# Reading a minibinder's interface with a Photobacterium DUF1840 protein

The starting design is an 86-residue helical minibinder that rests its third and fourth helices against a DUF1840 domain-containing protein from Photobacterium.

Target sequence: MLITFHSKASANITMFGHVAKQLIHMMGYCENVPGIIDVDDVPKALENLQKSLVVTKAQEDAQQAAETEKDDDPWDDSEPDISMLTRARPLIEMLEAAIEEECTVMWESDS

Starting binder sequence: PSIRQRVKRIMKRLLEIMIENGMEDEFIERLRALQNDDSLSLEFVFEGAFYLFNRAMLHIDPNSPDYRELEELFRGLVEAVKEVYQ

This is the structural model for those sequences.
Amino acid sequence: MLITFHSKASANITMFGHVAKQLIHMMGYCENVPGIIDVDDVPKALENLQKSLVVTKAQEDAQQAAETEKDDDPWDDSEPDISMLTRARPLIEMLEAAIEEECTVMWESDS
Amino acid sequence: PSIRQRVKRIMKRLLEIMIENGMEDEFIERLRALQNDDSLSLEFVFEGAFYLFNRAMLHIDPNSPDYRELEELFRGLVEAVKEVYQ
């Protein structure tokens, strides 16, 4: 499942549904699709997302530290992990643009 | 053409657009890494491509011809994802 975030202030952002739903929850919203954040609520949603990302970053760092006891992985086919902050960056920028332009942010399934 | 070939063509054109529009080297190097490692899962490649398309569409003027081409390329990527996950 794919989810697309929309705002008049920004280009659309599409991501896998499980990633999008985690970010929606981190903004303080039910993971229902579709959904909307009213103009007046966008600053709070961004604040909630950023606070949750700090916690998520700490959890990711602790997990990565626990994994450093493994031998160096000699295999080429290891996939690098993508942090939740990296995945969230486009949405953070959309939320910032929406605050500046006084626009809503909404999301829907692109299924 | 296979799903992987279609995605590689899409990423190649995305890379050219990103370079022509002066995007940061971090994004260009990340896209090259996706293209050059055939051992990566399709899910990882799709997620990386979505991220880089999102960055490109935020950077490039939405009224430009390059943006319109990004939209067409992105639609092709979405179609490839739907073919894998249906």

The binder's helix 3 spans the target's strand residues Leu2, Ile13, Thr14 and Phe16 and a target helix bearing Arg87, Pro90 and Glu93. Helix 4 also meets the strands, while the loop before helix 3 lies beside target Glu79.

Each candidate makes one mutation in the running best, initially the starting design. All structures and outcomes here are a model's predictions, and none is a laboratory measurement.

## Along helix 3

What happens when binder Glu47 changes to Lys?

Prediction: The candidate is far less likely to bind, by the model. Glu47 lies against target Phe16 and forms a salt bridge with target Arg87. With Lys, the binder cannot be placed reliably, plausibly because two positive charges would now face each other.

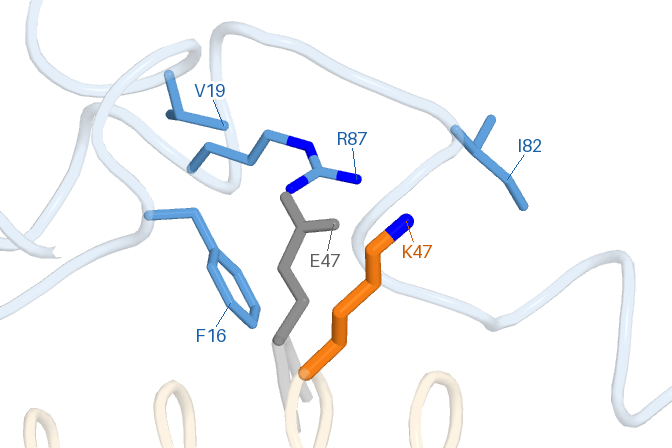
Glu47 to Lys, with the old side chain gray, the new one orange, and target Phe16, Val19, Ile82 and Arg87 blue. These views use one predicted model apiece and draw its polar contacts as dashes; the text counts only contacts that most of the models share.

How does Asn54 to Lys fare, two turns along the helix?

Prediction: It is a far poorer predicted binder. Asn54 fits against target Ile13 and Pro90 and hydrogen bonds to the backbone of target Thr14. The mutant has no dependable docking arrangement, suggesting that a long, charged side chain cannot replace the compact amide.

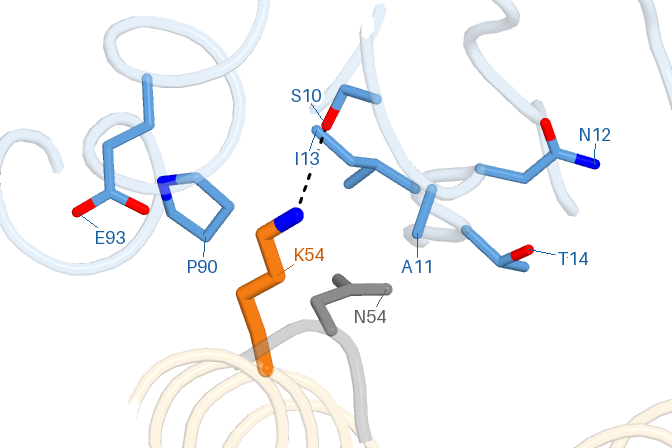
Asn54 to Lys, with target Ile13, Thr14 and Pro90.

What about Leu58 to Met, another turn along?

Prediction: This candidate is predicted to bind far better and becomes the running best. Leu58 contacts target Pro90, while Met keeps that contact and also reaches target Glu93. Its flexible, unbranched side chain may follow the target helix more closely.

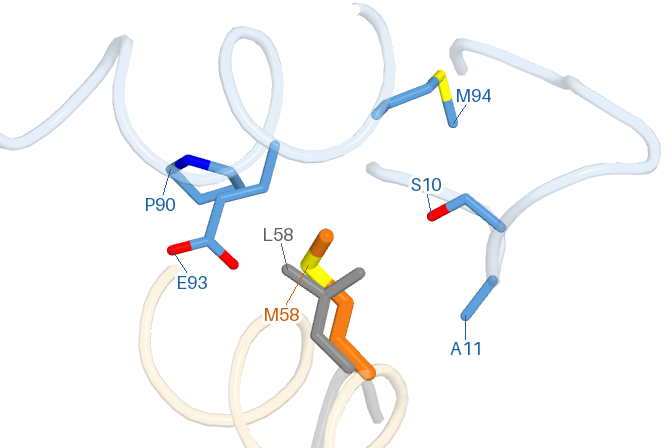
Leu58 to Met, with target Pro90, Glu93 and Met94.

## Flanking positions on helices 3 and 4

Does Glu43 to Ser, early in helix 3, make a difference?

Prediction: Expected affinity is about the same, so Glu stays. Glu43 rests against target Phe16, which the shorter Ser only grazes. That contact seems to contribute little.

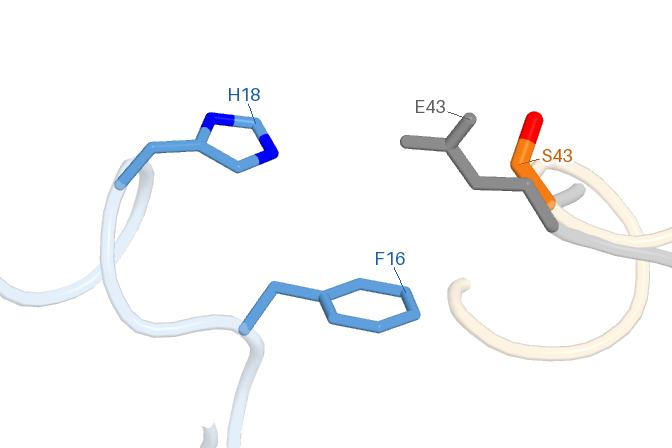
Glu43 to Ser, with target Phe16 and His18.

What does Lys82 to Ala do in helix 4?

Prediction: Modelled binding is essentially unchanged, and the mutation is not kept. Lys82 only brushes target Asp110 and Ser111, and Ala makes no lasting contact, so there is apparently little to lose.

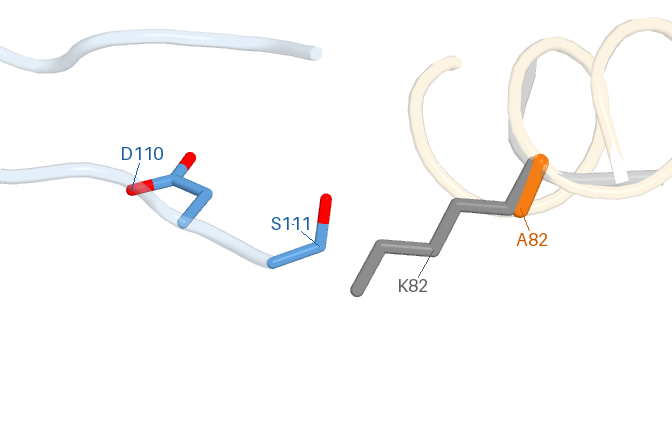
Lys82 to Ala, with target Asp110 and Ser111.

## The aromatic side chains of helix 3

What follows from changing binder Phe50 to Trp?

Prediction: The candidate is predicted to bind far worse. Phe50 sits against the hydrophobic target residues Leu2 and Phe16. With Trp, the model finds no convincing placement, perhaps because the larger double ring does not fit there.

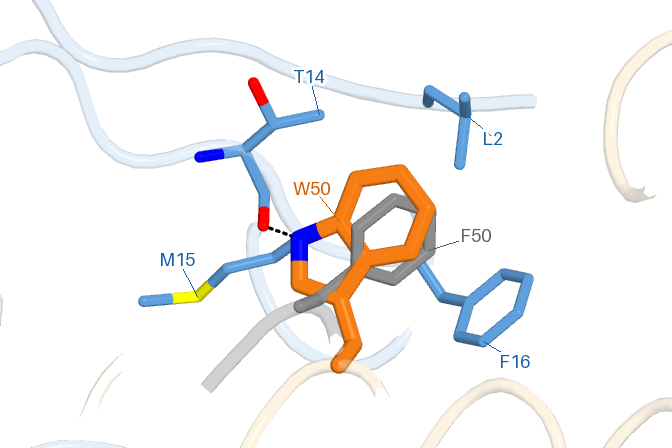
Phe50 to Trp, with target Leu2, Thr14, Met15 and Phe16.

And Phe50 to Gln?

Prediction: This is also a far poorer predicted binder, and Phe stays. Its position on the target is again uncertain. Gln is smaller than Phe, so excess bulk cannot explain both results. A polar amide probably substitutes poorly for the ring against target Leu2 and Phe16.

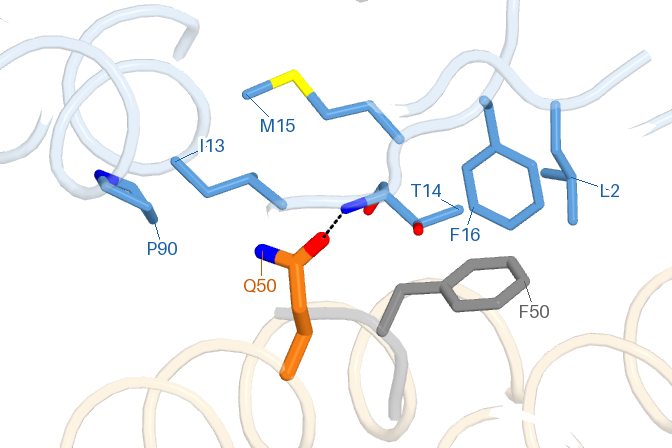
Phe50 to Gln, with target Leu2, Thr14 and Phe16.

How does Phe44 to Tyr fare, near the start of the helix?

Prediction: It is expected to enhance affinity, and Tyr44 joins Met58 in the running best. Both rings lie along the target loop residues Glu79, Pro80 and Ile82, but Tyr adds a hydrogen bond to the backbone of Pro80. The likely benefit is a hydroxyl that gains a partner without disturbing the packing.

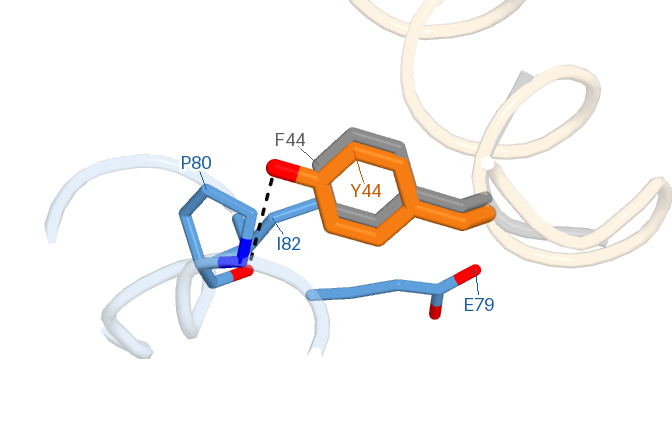
Phe44 to Tyr, with target Glu79, Pro80 and Ile82.

With Tyr44 in place, what does Phe50 to Ser do?

Prediction: The candidate is far less likely to bind, by the model. In the running best, Phe50 contacts target Leu2, Thr14 and Phe16, whereas Ser only skims Thr14. The binder shifts, and its Leu40 and Ser41 lose their hold on target Glu79.

Binder Glu43 gains a hydrogen bond to target His18 and a salt bridge with target Arg87, and binder Phe46 meets target Thr14, but these evidently do not compensate. Taken together, Trp, Gln and Ser suggest that position 50 depends on both the size and the hydrophobicity of Phe.

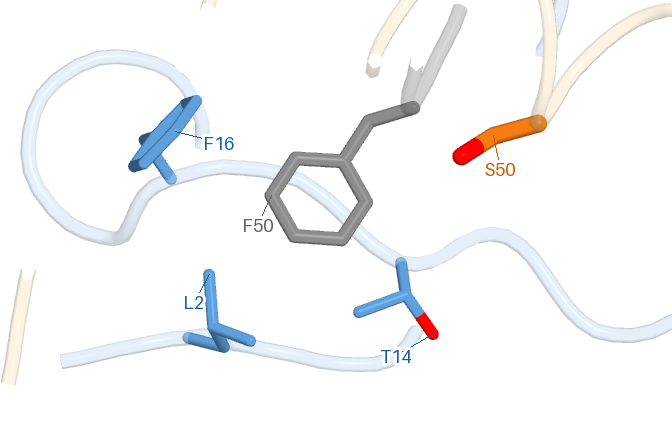
Phe50 to Ser, with target Leu2, Thr14 and Phe16.

## Facing the target's strands

What comes of Glu43 to Ala in helix 3?

Prediction: The candidate is predicted to bind about as well, and Glu is retained. Ala scarcely reaches target Phe16, while binder Val81 gains contact with that ring. As with Ser, shortening this side chain appears to cost little.

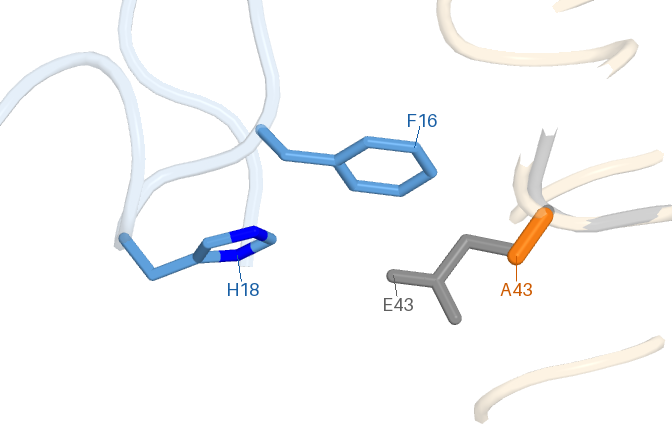
Glu43 to Ala, with target Phe16 and His18.

How does Asn54 to Lys fare now that the binder carries Tyr44 and Met58?

Prediction: It is again expected to reduce affinity sharply. Asn54 still contacts target Ile13 and Pro90 and bonds to the backbone of target Thr14, while Lys yields no trustworthy complex. The gains elsewhere do not offset this mutation.

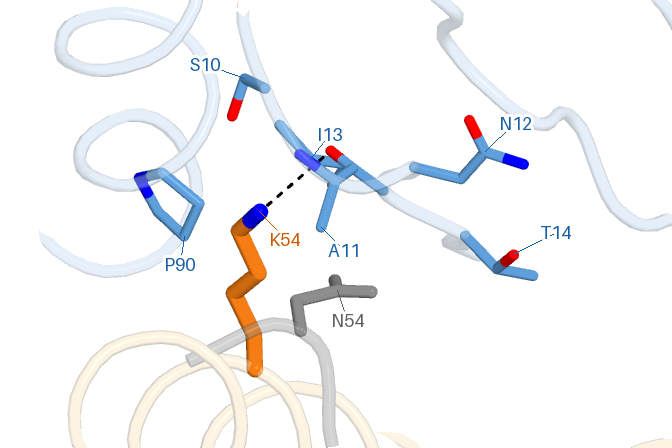
Asn54 to Lys, with target Asn12, Ile13, Thr14 and Pro90.

What about Phe74 to Asn, over in helix 4?

Prediction: Expected affinity hardly moves, and Phe stays. The contact with target Thr14 becomes marginal, and binder Phe50 loses its contact with target Phe16. The contacts do not explain why these losses are tolerated.

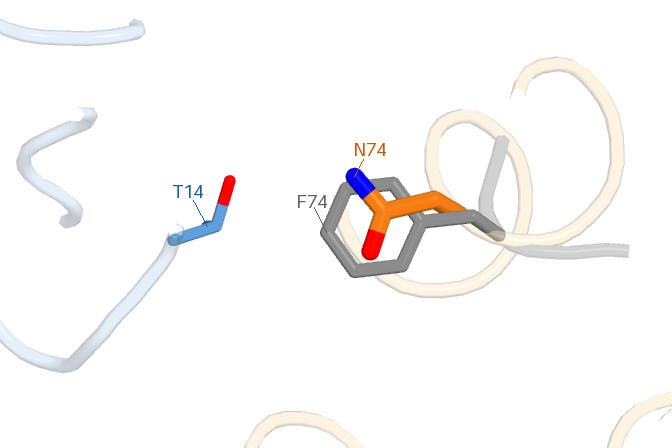
Phe74 to Asn, with target Thr14.

Back in helix 3, what is the effect of Phe46 to Ser?

Prediction: The result is a poorer predicted binder. Ser still touches target Phe16, binder Val81 gains contact with it, and binder Lys82 adds a hydrogen bond to the backbone of target Asp110. The contacts alone do not account for the decline, though Ser presumably covers less of Phe16 than a ring does.

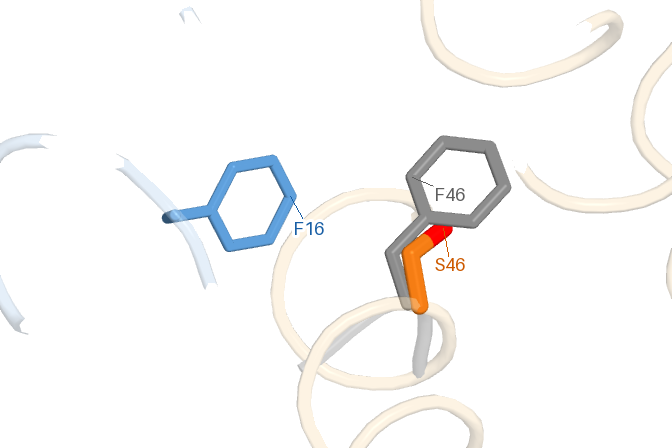
Phe46 to Ser, with target Phe16.

## The far end of helix 3

What happens when binder Met58 changes to His?

Prediction: The candidate is predicted to bind worse, so Met stays. Met lies against target Pro90 and Glu93, while His makes only glancing contact with target Ser10, Ala11 and Glu93. Binder Asn54 also loses target Ile13, and its hydrogen bond moves from the backbone of target Thr14 to that of Asn12. Both looser packing and this disturbed neighbor may contribute.

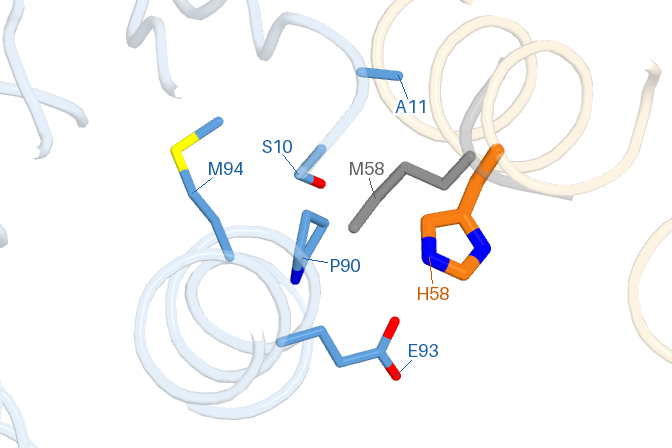
Met58 to His, with target Ser10, Ala11, Pro90 and Glu93.

## The loop before helix 3

What does Ser39 to Asp do in this binder loop?

Prediction: Modelled affinity stays about level, and the running best stands. Either side chain only just reaches target Glu79, so the added negative charge may be too peripheral to matter.

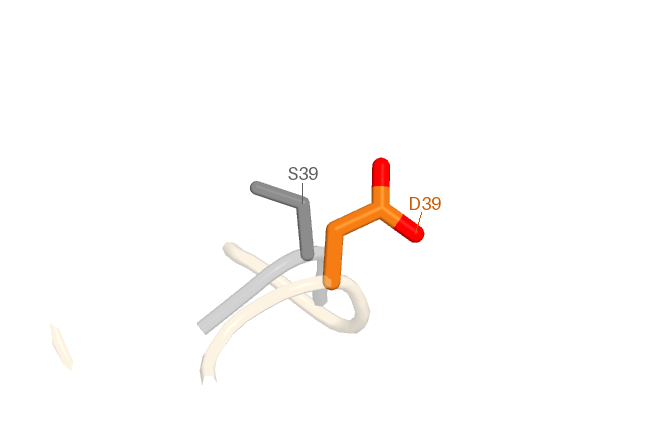
Ser39 to Asp, with no target residue near enough to be drawn.

And Ser41 to Phe, two residues along?

Prediction: This candidate is less likely to bind, by the model, and is set aside. Ser41 hydrogen bonds to target Glu79 through both its backbone and its side chain, whereas Phe keeps no stable target contact. Binder Glu47 also loses target Ile82. New contacts form from binder Leu40, Met58 and His59 to target Pro80, Ile13 and Glu93, respectively, but seem not to replace the loop's hydrogen bonds.

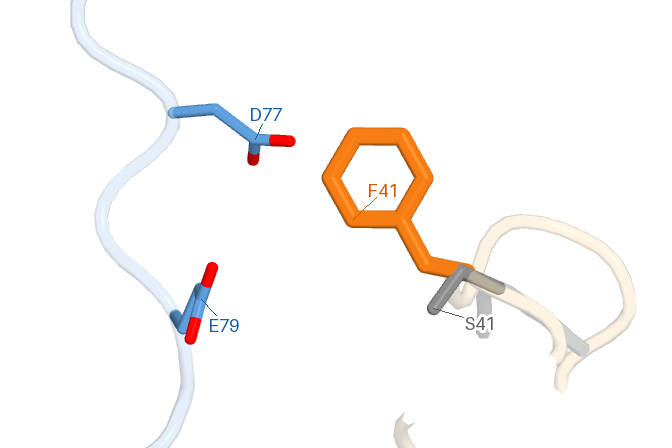
Ser41 to Phe, with target Asp77 and Glu79.

## Facing the target's helix

How does Arg55 to Met, in helix 3, fare?

Prediction: It is a better predicted binder and becomes the running best. Arg55 forms a salt bridge with target Glu93, while Met instead settles against target Arg89 and Pro90. Binder Glu26 gains a salt bridge with target Arg89, and binder Met58 extends to target Ile13 and Met94, although binder Glu43 loses target Phe16. Nonpolar packing may be worth more here than the original charge pair, and removing a positive charge may make it easier for Arg89 to approach.

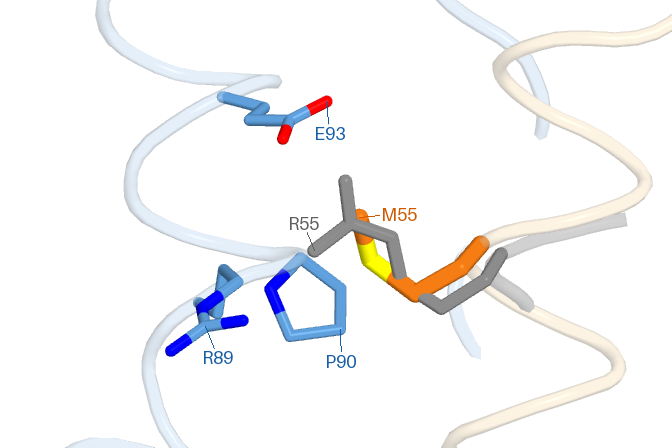
Arg55 to Met, with target Arg89, Pro90 and Glu93.

## The whole interface

The overall best carries Phe44 to Tyr, Arg55 to Met and Leu58 to Met. It is predicted to bind far better than the starting design, and its interface is modelled with confidence.

Final binder sequence: PSIRQRVKRIMKRLLEIMIENGMEDEFIERLRALQNDDSLSLEYVFEGAFYLFNMAMMHIDPNSPDYRELEELFRGLVEAVKEVYQ

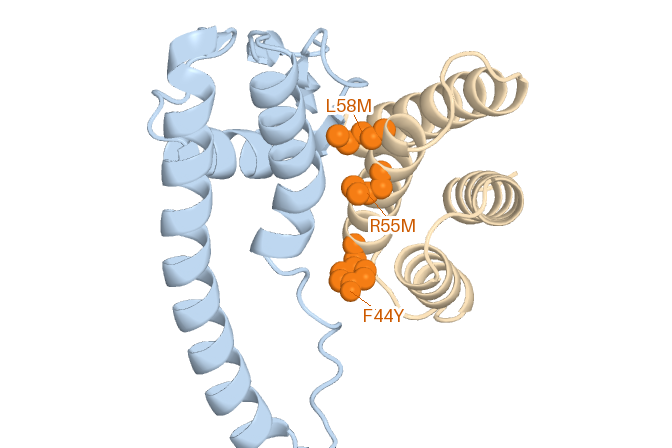
The final complex, with the target pale blue, the binder pale orange, and side chains that differ from the start as orange spheres.

The predictions favor an interface carried by helix 3. Over target Leu2 and Phe16, they favor Phe at binder position 50 rather than Trp, Gln or Ser, with Phe46 also covering Phe16. Around target Pro90, they favor flexible, nonpolar Met at binder positions 55 and 58, over Arg at the first and Leu or His at the second.

The favored polar side chains each have a specific partner: binder Glu47 with target Arg87, binder Asn54 with the backbone of target Thr14, binder Tyr44 with the backbone of target Pro80, and binder Ser41 with target Glu79. Binder positions 39, 43, 74 and 82 tolerate the substitutions tried. The predictions argue against Lys at 47 or 54, a bulky ring at 41, and trading the ring at 46 for a small polar side chain.